# Varying a minibinder against a Gemmatimonadota antitoxin

The target is an antitoxin from Gemmatimonadota, or possibly one domain of it: MSIFTTKQYDALERAVVDGKRISVLRSGKREVVVVPRRLRLTGGREIIEATHPTTGDRLDIYIDEIERFEVVE

The starting binder is: MSLRERLIEEFRELVRRYESGDKSVRFEILEVAVAILEEVGFDEAAEIVRDIVKSPEYKDWVLRYLQKYKEDNQ

This is the structural model for those sequences.
């Protein structure tokens, strides 16, 4: 069973090409807002390469750790 | 077989799987598409994508992804 639905993958993919931010909630962590830059596959795990919108610092987010995400402008 | 030829062959097979319903290869397609872009440049990569991807919506998505990648890394 896919961790993300087709609609969730489509929304993520659109956010990347449109330069939109996403809000991501992972278990046991504070919700963060990031800009998704690239969608990678590393060691069989799907990764969002993202940057913090204010600092530009890189943050890699494993899709299998996401409880919820939401596209924000 | 050259690197260019191997990448194109891999891209073709991954796209065939995706368009036949195997969506598990979404991110792998993007990895190979970027590798092609890095090997041959955006203009030729875009032509390869246009030749191989049959679905108009998916073709547009892959092309837009490559364009964004190029902009972000230039």
């Amino acid at each position: 069973m896919s961790i993300f639905t087709t609609k969730q993958y489509d929304a993520l993919e659109r956010a990347v090409v449109d330069g939109k931010r996403i809000s991501v909630l992972r278990s046991g962590k504070r919700e963060v807002v990031v800009v998704p830059r690239r969608l990678r596959l590393t060691g069989g795990r799907e990764i969002i390469e993202a940057t913090h919108p204010t600092t530009g610092d890189r943050l890699d987010i494993y899709i299998d750790e996401i409880e919820r995400f939401e596209v924000v402008e | 077989m050259s690197l260019r030829e191997r990448l194109i062959e891999e891209f073709r097979e991954l796209v065939r799987r995706y368009e036949s319903g195997d969506k598990s290869v979404r991110f792998e397609i993007l990895e190979v598409a970027v590798a092609i872009l890095e090997e041959v440049g955006f203009d030729e990569a875009a032509e390869i994508v246009r030749d191989i991807v049959k679905s108009p919506e998916y073709k547009d998505w892959v092309l837009r992804y490559l364009q964004k990648y190029k902009e972000d890394n230039q």

All structures and binding effects described here are computed rather than measured.

## 1. Phe27→Tyr

Phe27, on binder helix 2, nestles among target Tyr9, Leu39, Arg40, Glu46 and Ile63. The Phe27→Tyr mutant is predicted to bind far less avidly than its parent, the starting design. No reliable complex emerges, but this largely nonpolar pocket may have no place for an added hydroxyl.

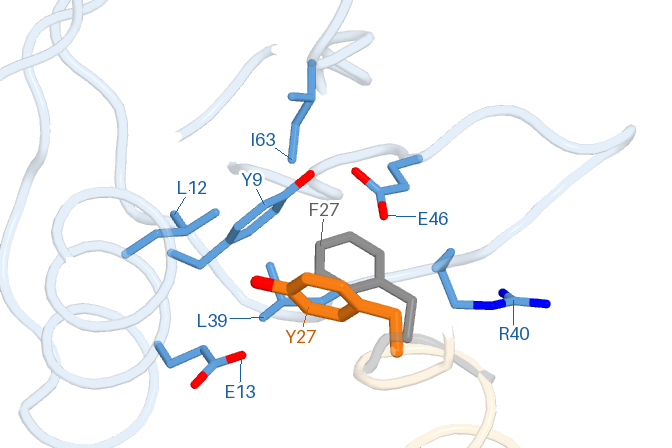
Phe27→Tyr overlaid on the parent's pose, with the old side chain gray, the new one orange, and target residues including Tyr9, Leu39 and Ile63 blue. Here and below, any dashes link polar atoms that lie close in one sampled model; the discussion ignores those that don't recur across predictions.

## 2. Glu31→Gln/Val34→Lys

Binder Glu31 forms salt bridges with target Arg38 and Arg40 and hydrogen-bonds to the Leu41 backbone, while binder Val34 just grazes Arg38. Given both substitutions, the binder is expected to bind much worse. Its placement becomes uncertain. Removing an acid and adding a base beside two arginines could each be costly.

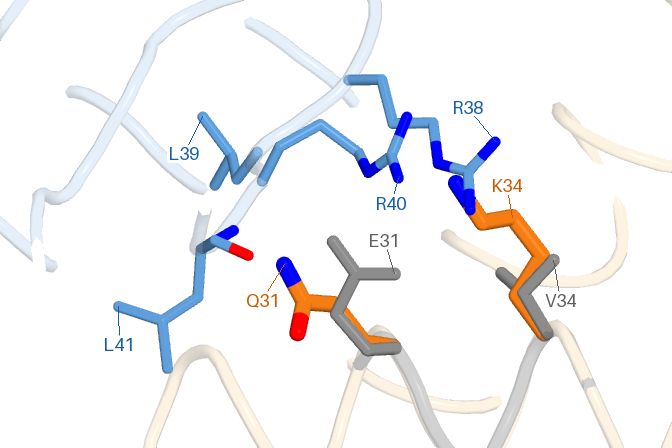
Glu31→Gln/Val34→Lys overlaid on the parent's pose, beside target Arg38 through Leu41.

## 3. Phe27→Tyr/Trp61→His

Binder Phe27 fills the pocket, and Trp61, on helix 4, lies against target Glu13 and Val17. Replacing both is a probable large impairment, with no dependable pose. The tyrosine was already damaging alone, so we learn little about the histidine.

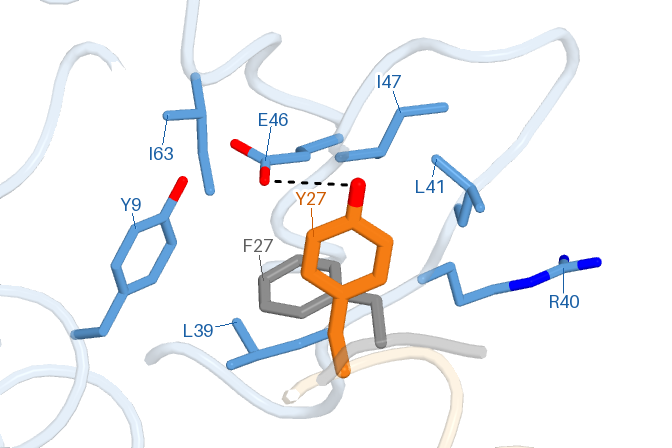
Phe27→Tyr with target residues including Tyr9, Leu39 and Ile63.

## 4. Tyr58→Arg

Tyr58, on binder helix 4, has no consistent contact with the target. Computationally, the arginine variant binds comparably to the parent, and it is not kept. Arg58 pairs with target Glu13, and binder Trp61 gains contact with target Leu39. The new salt bridge may only repay the cost of stripping water from its charges.

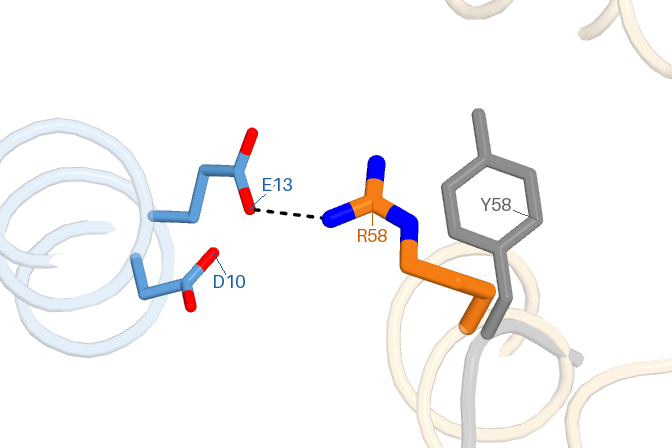
Tyr58→Arg with target Asp10 and Glu13.

## 5. Glu28→Gln

Glu28, on binder helix 2, rests against target Leu41. As modelled, the Glu28→Gln mutant should bind more avidly, and it becomes the parent. Glutamine touches the same leucine, so the contacts do not explain the gain. Perhaps a neutral amide is easier to hold against a hydrophobic side chain.

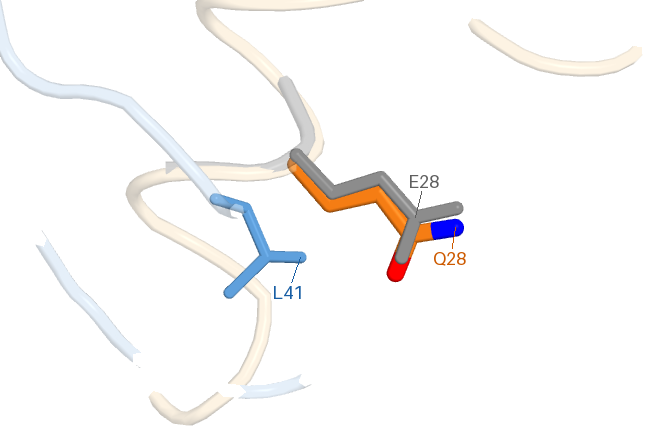
Glu28→Gln beside target Leu41.

## 6. Phe27→Arg

This substitution replaces the binder ring lodged among target Tyr9, Leu39 and Ile63. With arginine there, the binder is expected to bind far worse. The modelled complex is unreliable, plausibly because a flexible, charged side chain is a poor match for those nonpolar walls.

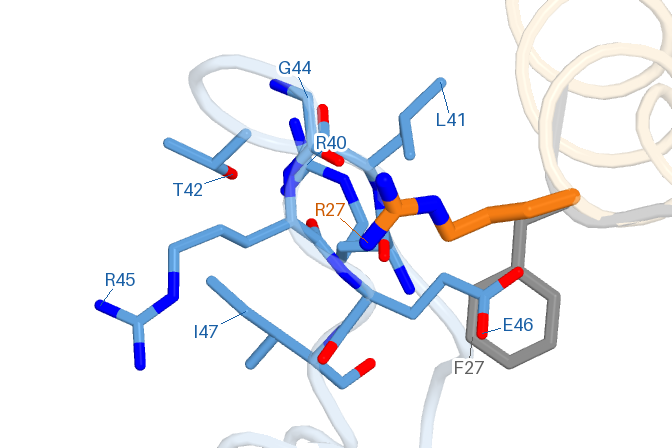
Phe27→Arg overlaid on the parent's pose, near target residues including Arg40, Leu41 and Glu46.

## 7. Trp61→Arg/Asp72→Glu

On binder helix 4, Trp61 leans on target Glu13, and Asp72 scarcely reaches target Arg37. The double substitution is a probable improvement and is carried forward.

Arg61 forms salt bridges with target Asp10 and Glu13, though it approaches the like-charged Arg14, and Glu72 pairs with target Arg37. Binder Glu57 also picks up target Arg14, and binder Arg26 settles against Glu13, while binder Glu31 loses its backbone hydrogen bond. Better charge pairing likely explains the gain, but neither substitution can be credited alone.

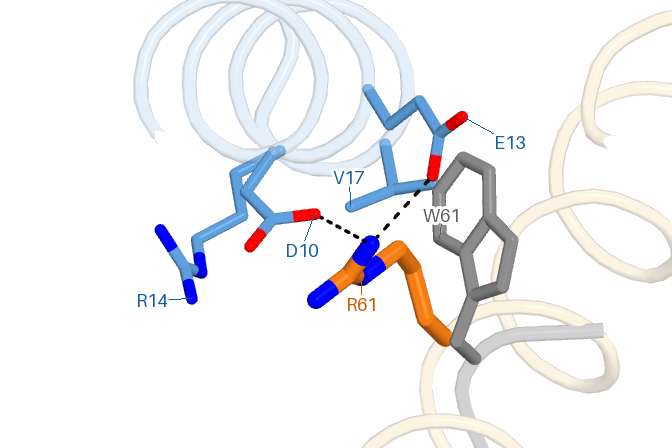
Trp61→Arg with target Asp10, Glu13, Arg14 and Val17.

## 8. Glu31→Asp

In this parent, binder Glu31 pairs with target Arg38 and Arg40. Computationally, the aspartate variant binds less favorably. It keeps both salt bridges and even restores the hydrogen bond to the target's Leu41 backbone, so the contacts offer no explanation. The shorter side chain may make them with poorer geometry.

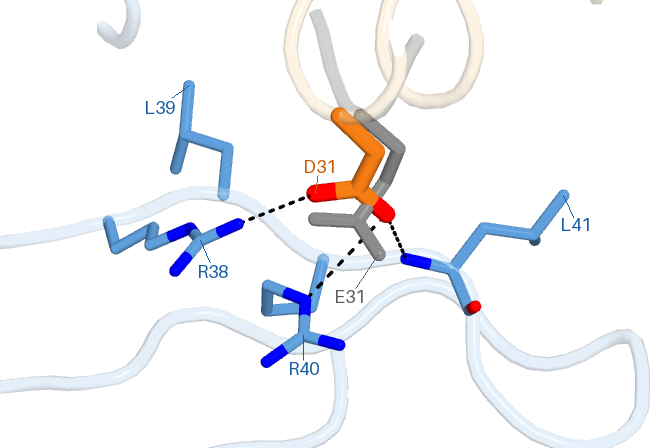
Glu31→Asp beside target Arg38 through Leu41.

## 9. Phe27→Trp/Tyr65→Leu

Binder Phe27 occupies the pocket, while binder Tyr65 covers target Val16, Val17 and Leu39 and hydrogen-bonds to the Leu39 backbone. The double mutant is predicted to bind far less avidly than the parent. It cannot be placed with confidence. Tryptophan may overfill the pocket, and leucine lacks the hydrogen-bonding hydroxyl, so either could be responsible.

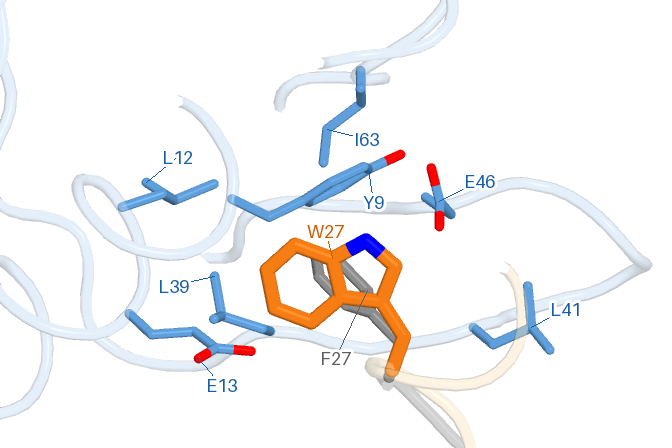
Phe27→Trp with target residues including Tyr9, Leu12, Leu39 and Ile63.

## 10. Glu72→Lys

Glu72, near the binder's C-terminus, pairs with target Arg37. Given lysine instead, the binder is expected to bind much worse. There is no trustworthy pose to inspect, but reversing the charge presumably turns attraction into repulsion.

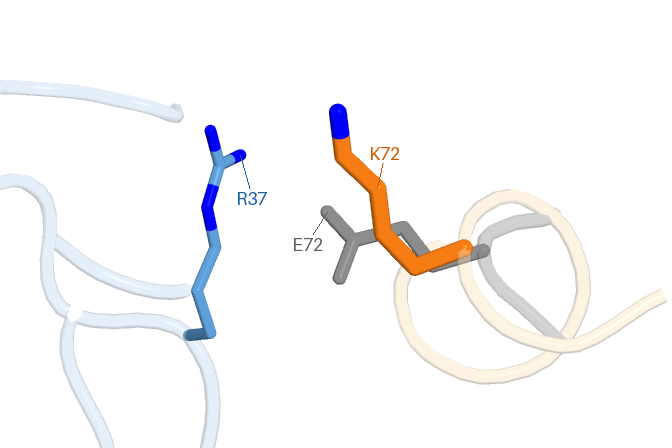
Glu72→Lys with target Arg37.

## 11. Arg26→Met

Arg26, on binder helix 2, lies along target Tyr9 and Glu13 and forms salt bridges with Asp10 and Glu13. Methionine here is a probable impairment. It preserves the packing but not the charge pairing, which is the likely cost. Elsewhere, binder Lys23 gains contact with target Thr6, while binder Val34 and Arg61 lose packing against target Arg38 and Asp10, respectively.

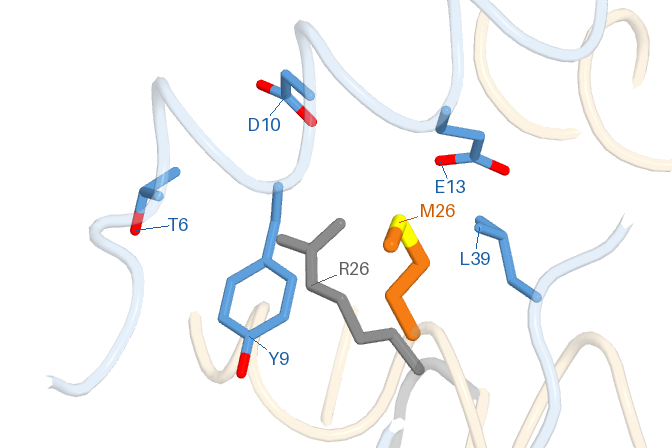
Arg26→Met with target residues including Tyr9, Asp10 and Glu13.

## 12. Leu30→Val

Leu30, a turn along the binder helix from Phe27, presses against target Leu39. Computationally, the valine variant binds far less favorably than the parent and finds no convincing pose. Shorter and β-branched, valine may fail to reach Leu39 and may also weaken the helix.

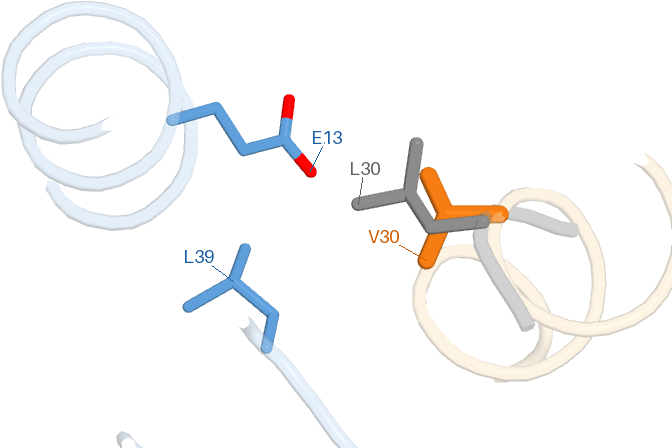
Leu30→Val with target Glu13 and Leu39.

## 13. Glu57→Ser

Glu57, on binder helix 4, forms a salt bridge with target Arg14. As modelled, the Glu57→Ser mutant should bind less avidly than the parent. Serine makes no lasting target contact. The lost acid probably helped both by attracting Arg14 and by offsetting its repulsion of binder Arg61.

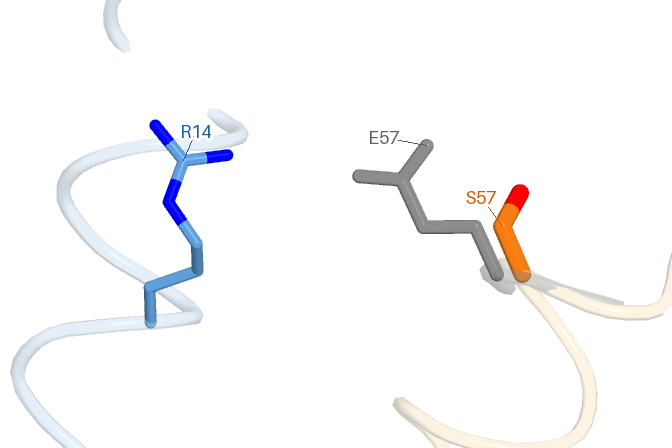
Glu57→Ser with target Arg14.

## 14. Tyr58→Arg

Binder Tyr58 now brushes target Glu13, in a parent carrying Gln28, Arg61 and Glu72. Given arginine at 58, this binder is predicted to bind better, and it becomes the parent.

Arg58 again pairs with Glu13. Binder Glu31 regains its hydrogen bond to the target's Leu41 backbone but releases Arg38, and binder Arg26 gives up its bridge to target Asp10 and its packing on Glu13. The same substitution made no predicted difference in variant 4, so its value seems to depend on the intervening changes, perhaps the neighboring Arg61.

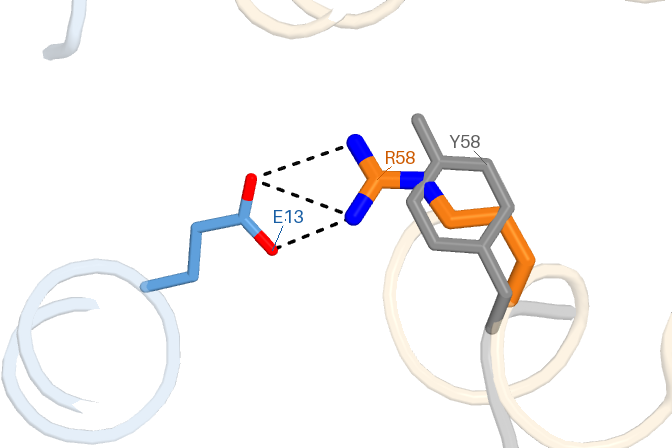
Tyr58→Arg with target Glu13.

## 15. Glu31→Ile

Binder Glu31 now lies against target Arg40 and Leu41, pairing with the former's charge and hydrogen-bonding to the latter's backbone. Isoleucine is a probable severe impairment, leaving the pose unresolved. Its hydrocarbon side chain can supply neither polar interaction, which likely accounts for the loss.

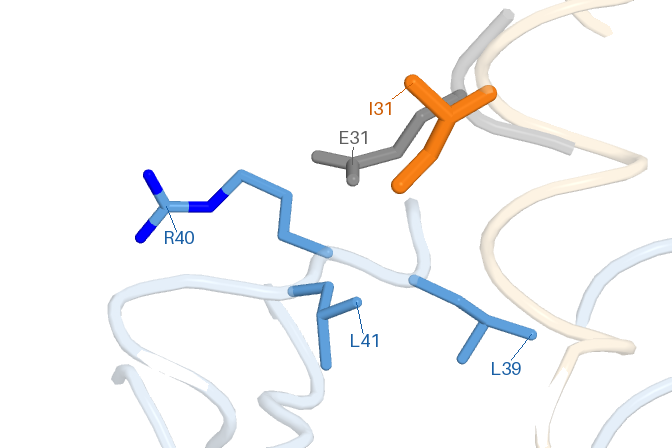
Glu31→Ile with target Leu39, Arg40 and Leu41.

## 16. Glu47→Arg

Glu47, on binder helix 3, makes no persistent target contact. Computationally, the arginine variant binds comparably, and the parent stays. Arg47 finds no partner either, suggesting that charge matters little this far from the interface.

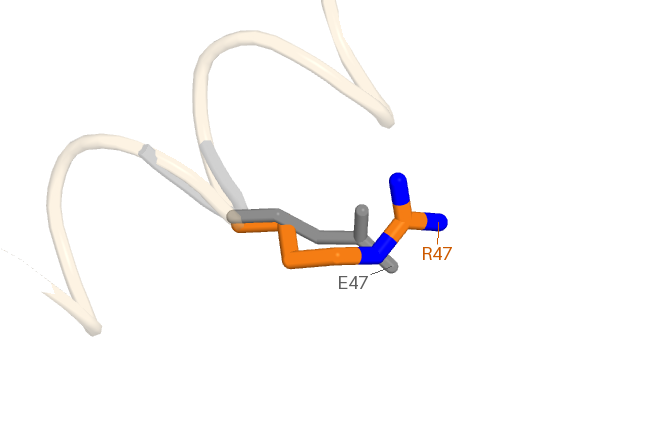
Glu47→Arg, with no target residue near enough to draw.

## 17. Leu37→Met/Glu72→Asp

Leu37, on binder helix 2, has no regular target contact, whereas binder Glu72 pairs with target Arg37. Together these substitutions are a probable improvement, and both are kept. Asp72 holds the salt bridge, Met37 stays off the target, and binder Lys68 comes near the like-charged Arg37. None of this explains the gain, and the two contributions cannot be separated.

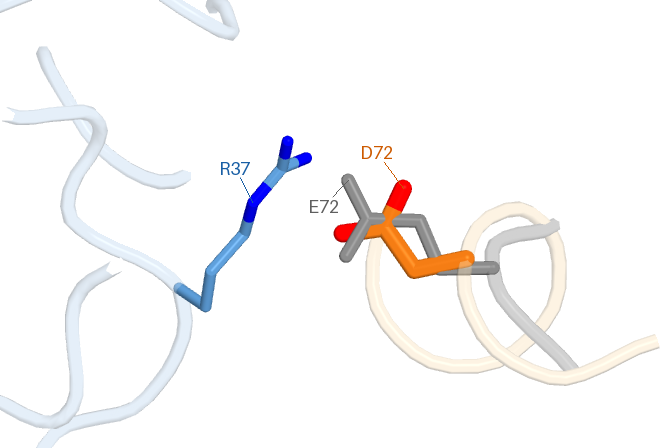
Glu72→Asp with target Arg37.

## 18. Leu30→Val

In the new parent, binder Leu30 still meets target Leu39. Given valine, the binder is expected to bind far worse, so leucine stays. Again no credible pose appears, suggesting that leucine's reach or helix preference matters in both backgrounds.

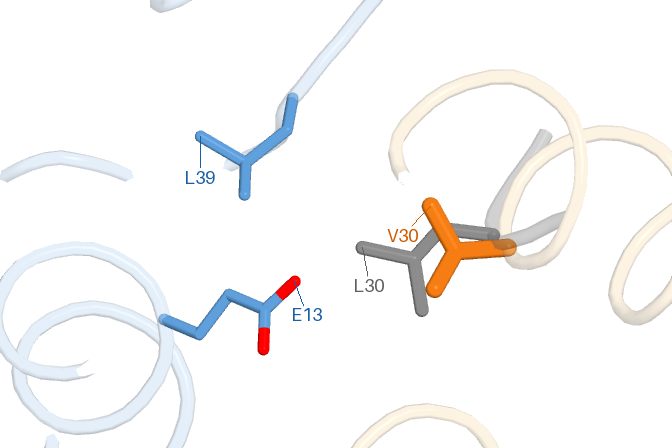
Leu30→Val beside target Glu13 and Leu39.

## What this target wants from a binder

The best design overall is: MSLRERLIEEFRELVRRYESGDKSVRFQILEVAVAIMEEVGFDEAAEIVRDIVKSPERKDRVLRYLQKYKEDNQ

It carries Glu28→Gln/Leu37→Met/Tyr58→Arg/Trp61→Arg, with position 72 back at its original aspartate. Its interface is modelled with confidence, and it is predicted to bind far better than the starting design.

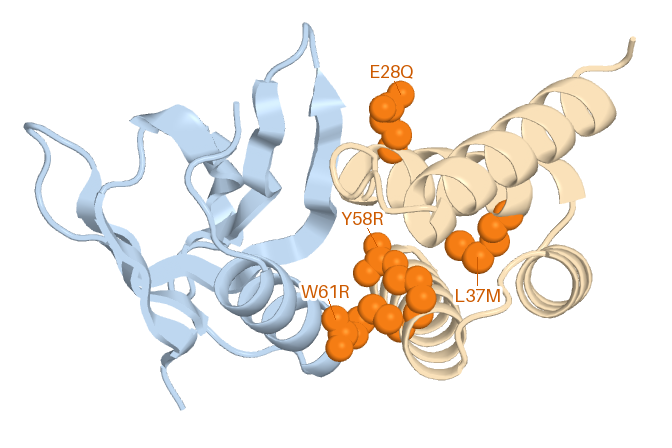
The final complex, with the target pale blue, the binder pale orange, and side chains that differ from the start as orange spheres.

The predictions favor a closely fitted hydrophobic center around target Leu39. Binder helix 2 supplies Phe27 for the pocket, Leu30 beside it and a neutral Gln28 against target Leu41. On helix 4, Tyr65 covers target Val16, Val17 and Leu39, Arg64 and Lys68 rest on target Val17, and Tyr69 meets target Arg38, though none of these helix 4 residues is varied alone.

Around that center, they favor complementary charges. The target's acidic Asp10 and Glu13 suit arginines at binder 58 and 61, with arginine also preferred over methionine at nearby 26. Target Arg40, Arg14 and Arg37 suit, respectively, a full-length glutamate at binder 31, glutamate at 57 and an acid at 72.

On the same computed evidence, a binder should avoid tyrosine or arginine at 27, and possibly tryptophan, along with valine at 30, a shortened or nonpolar side chain at 31, loss of the acid at 57 and a positive charge at 72.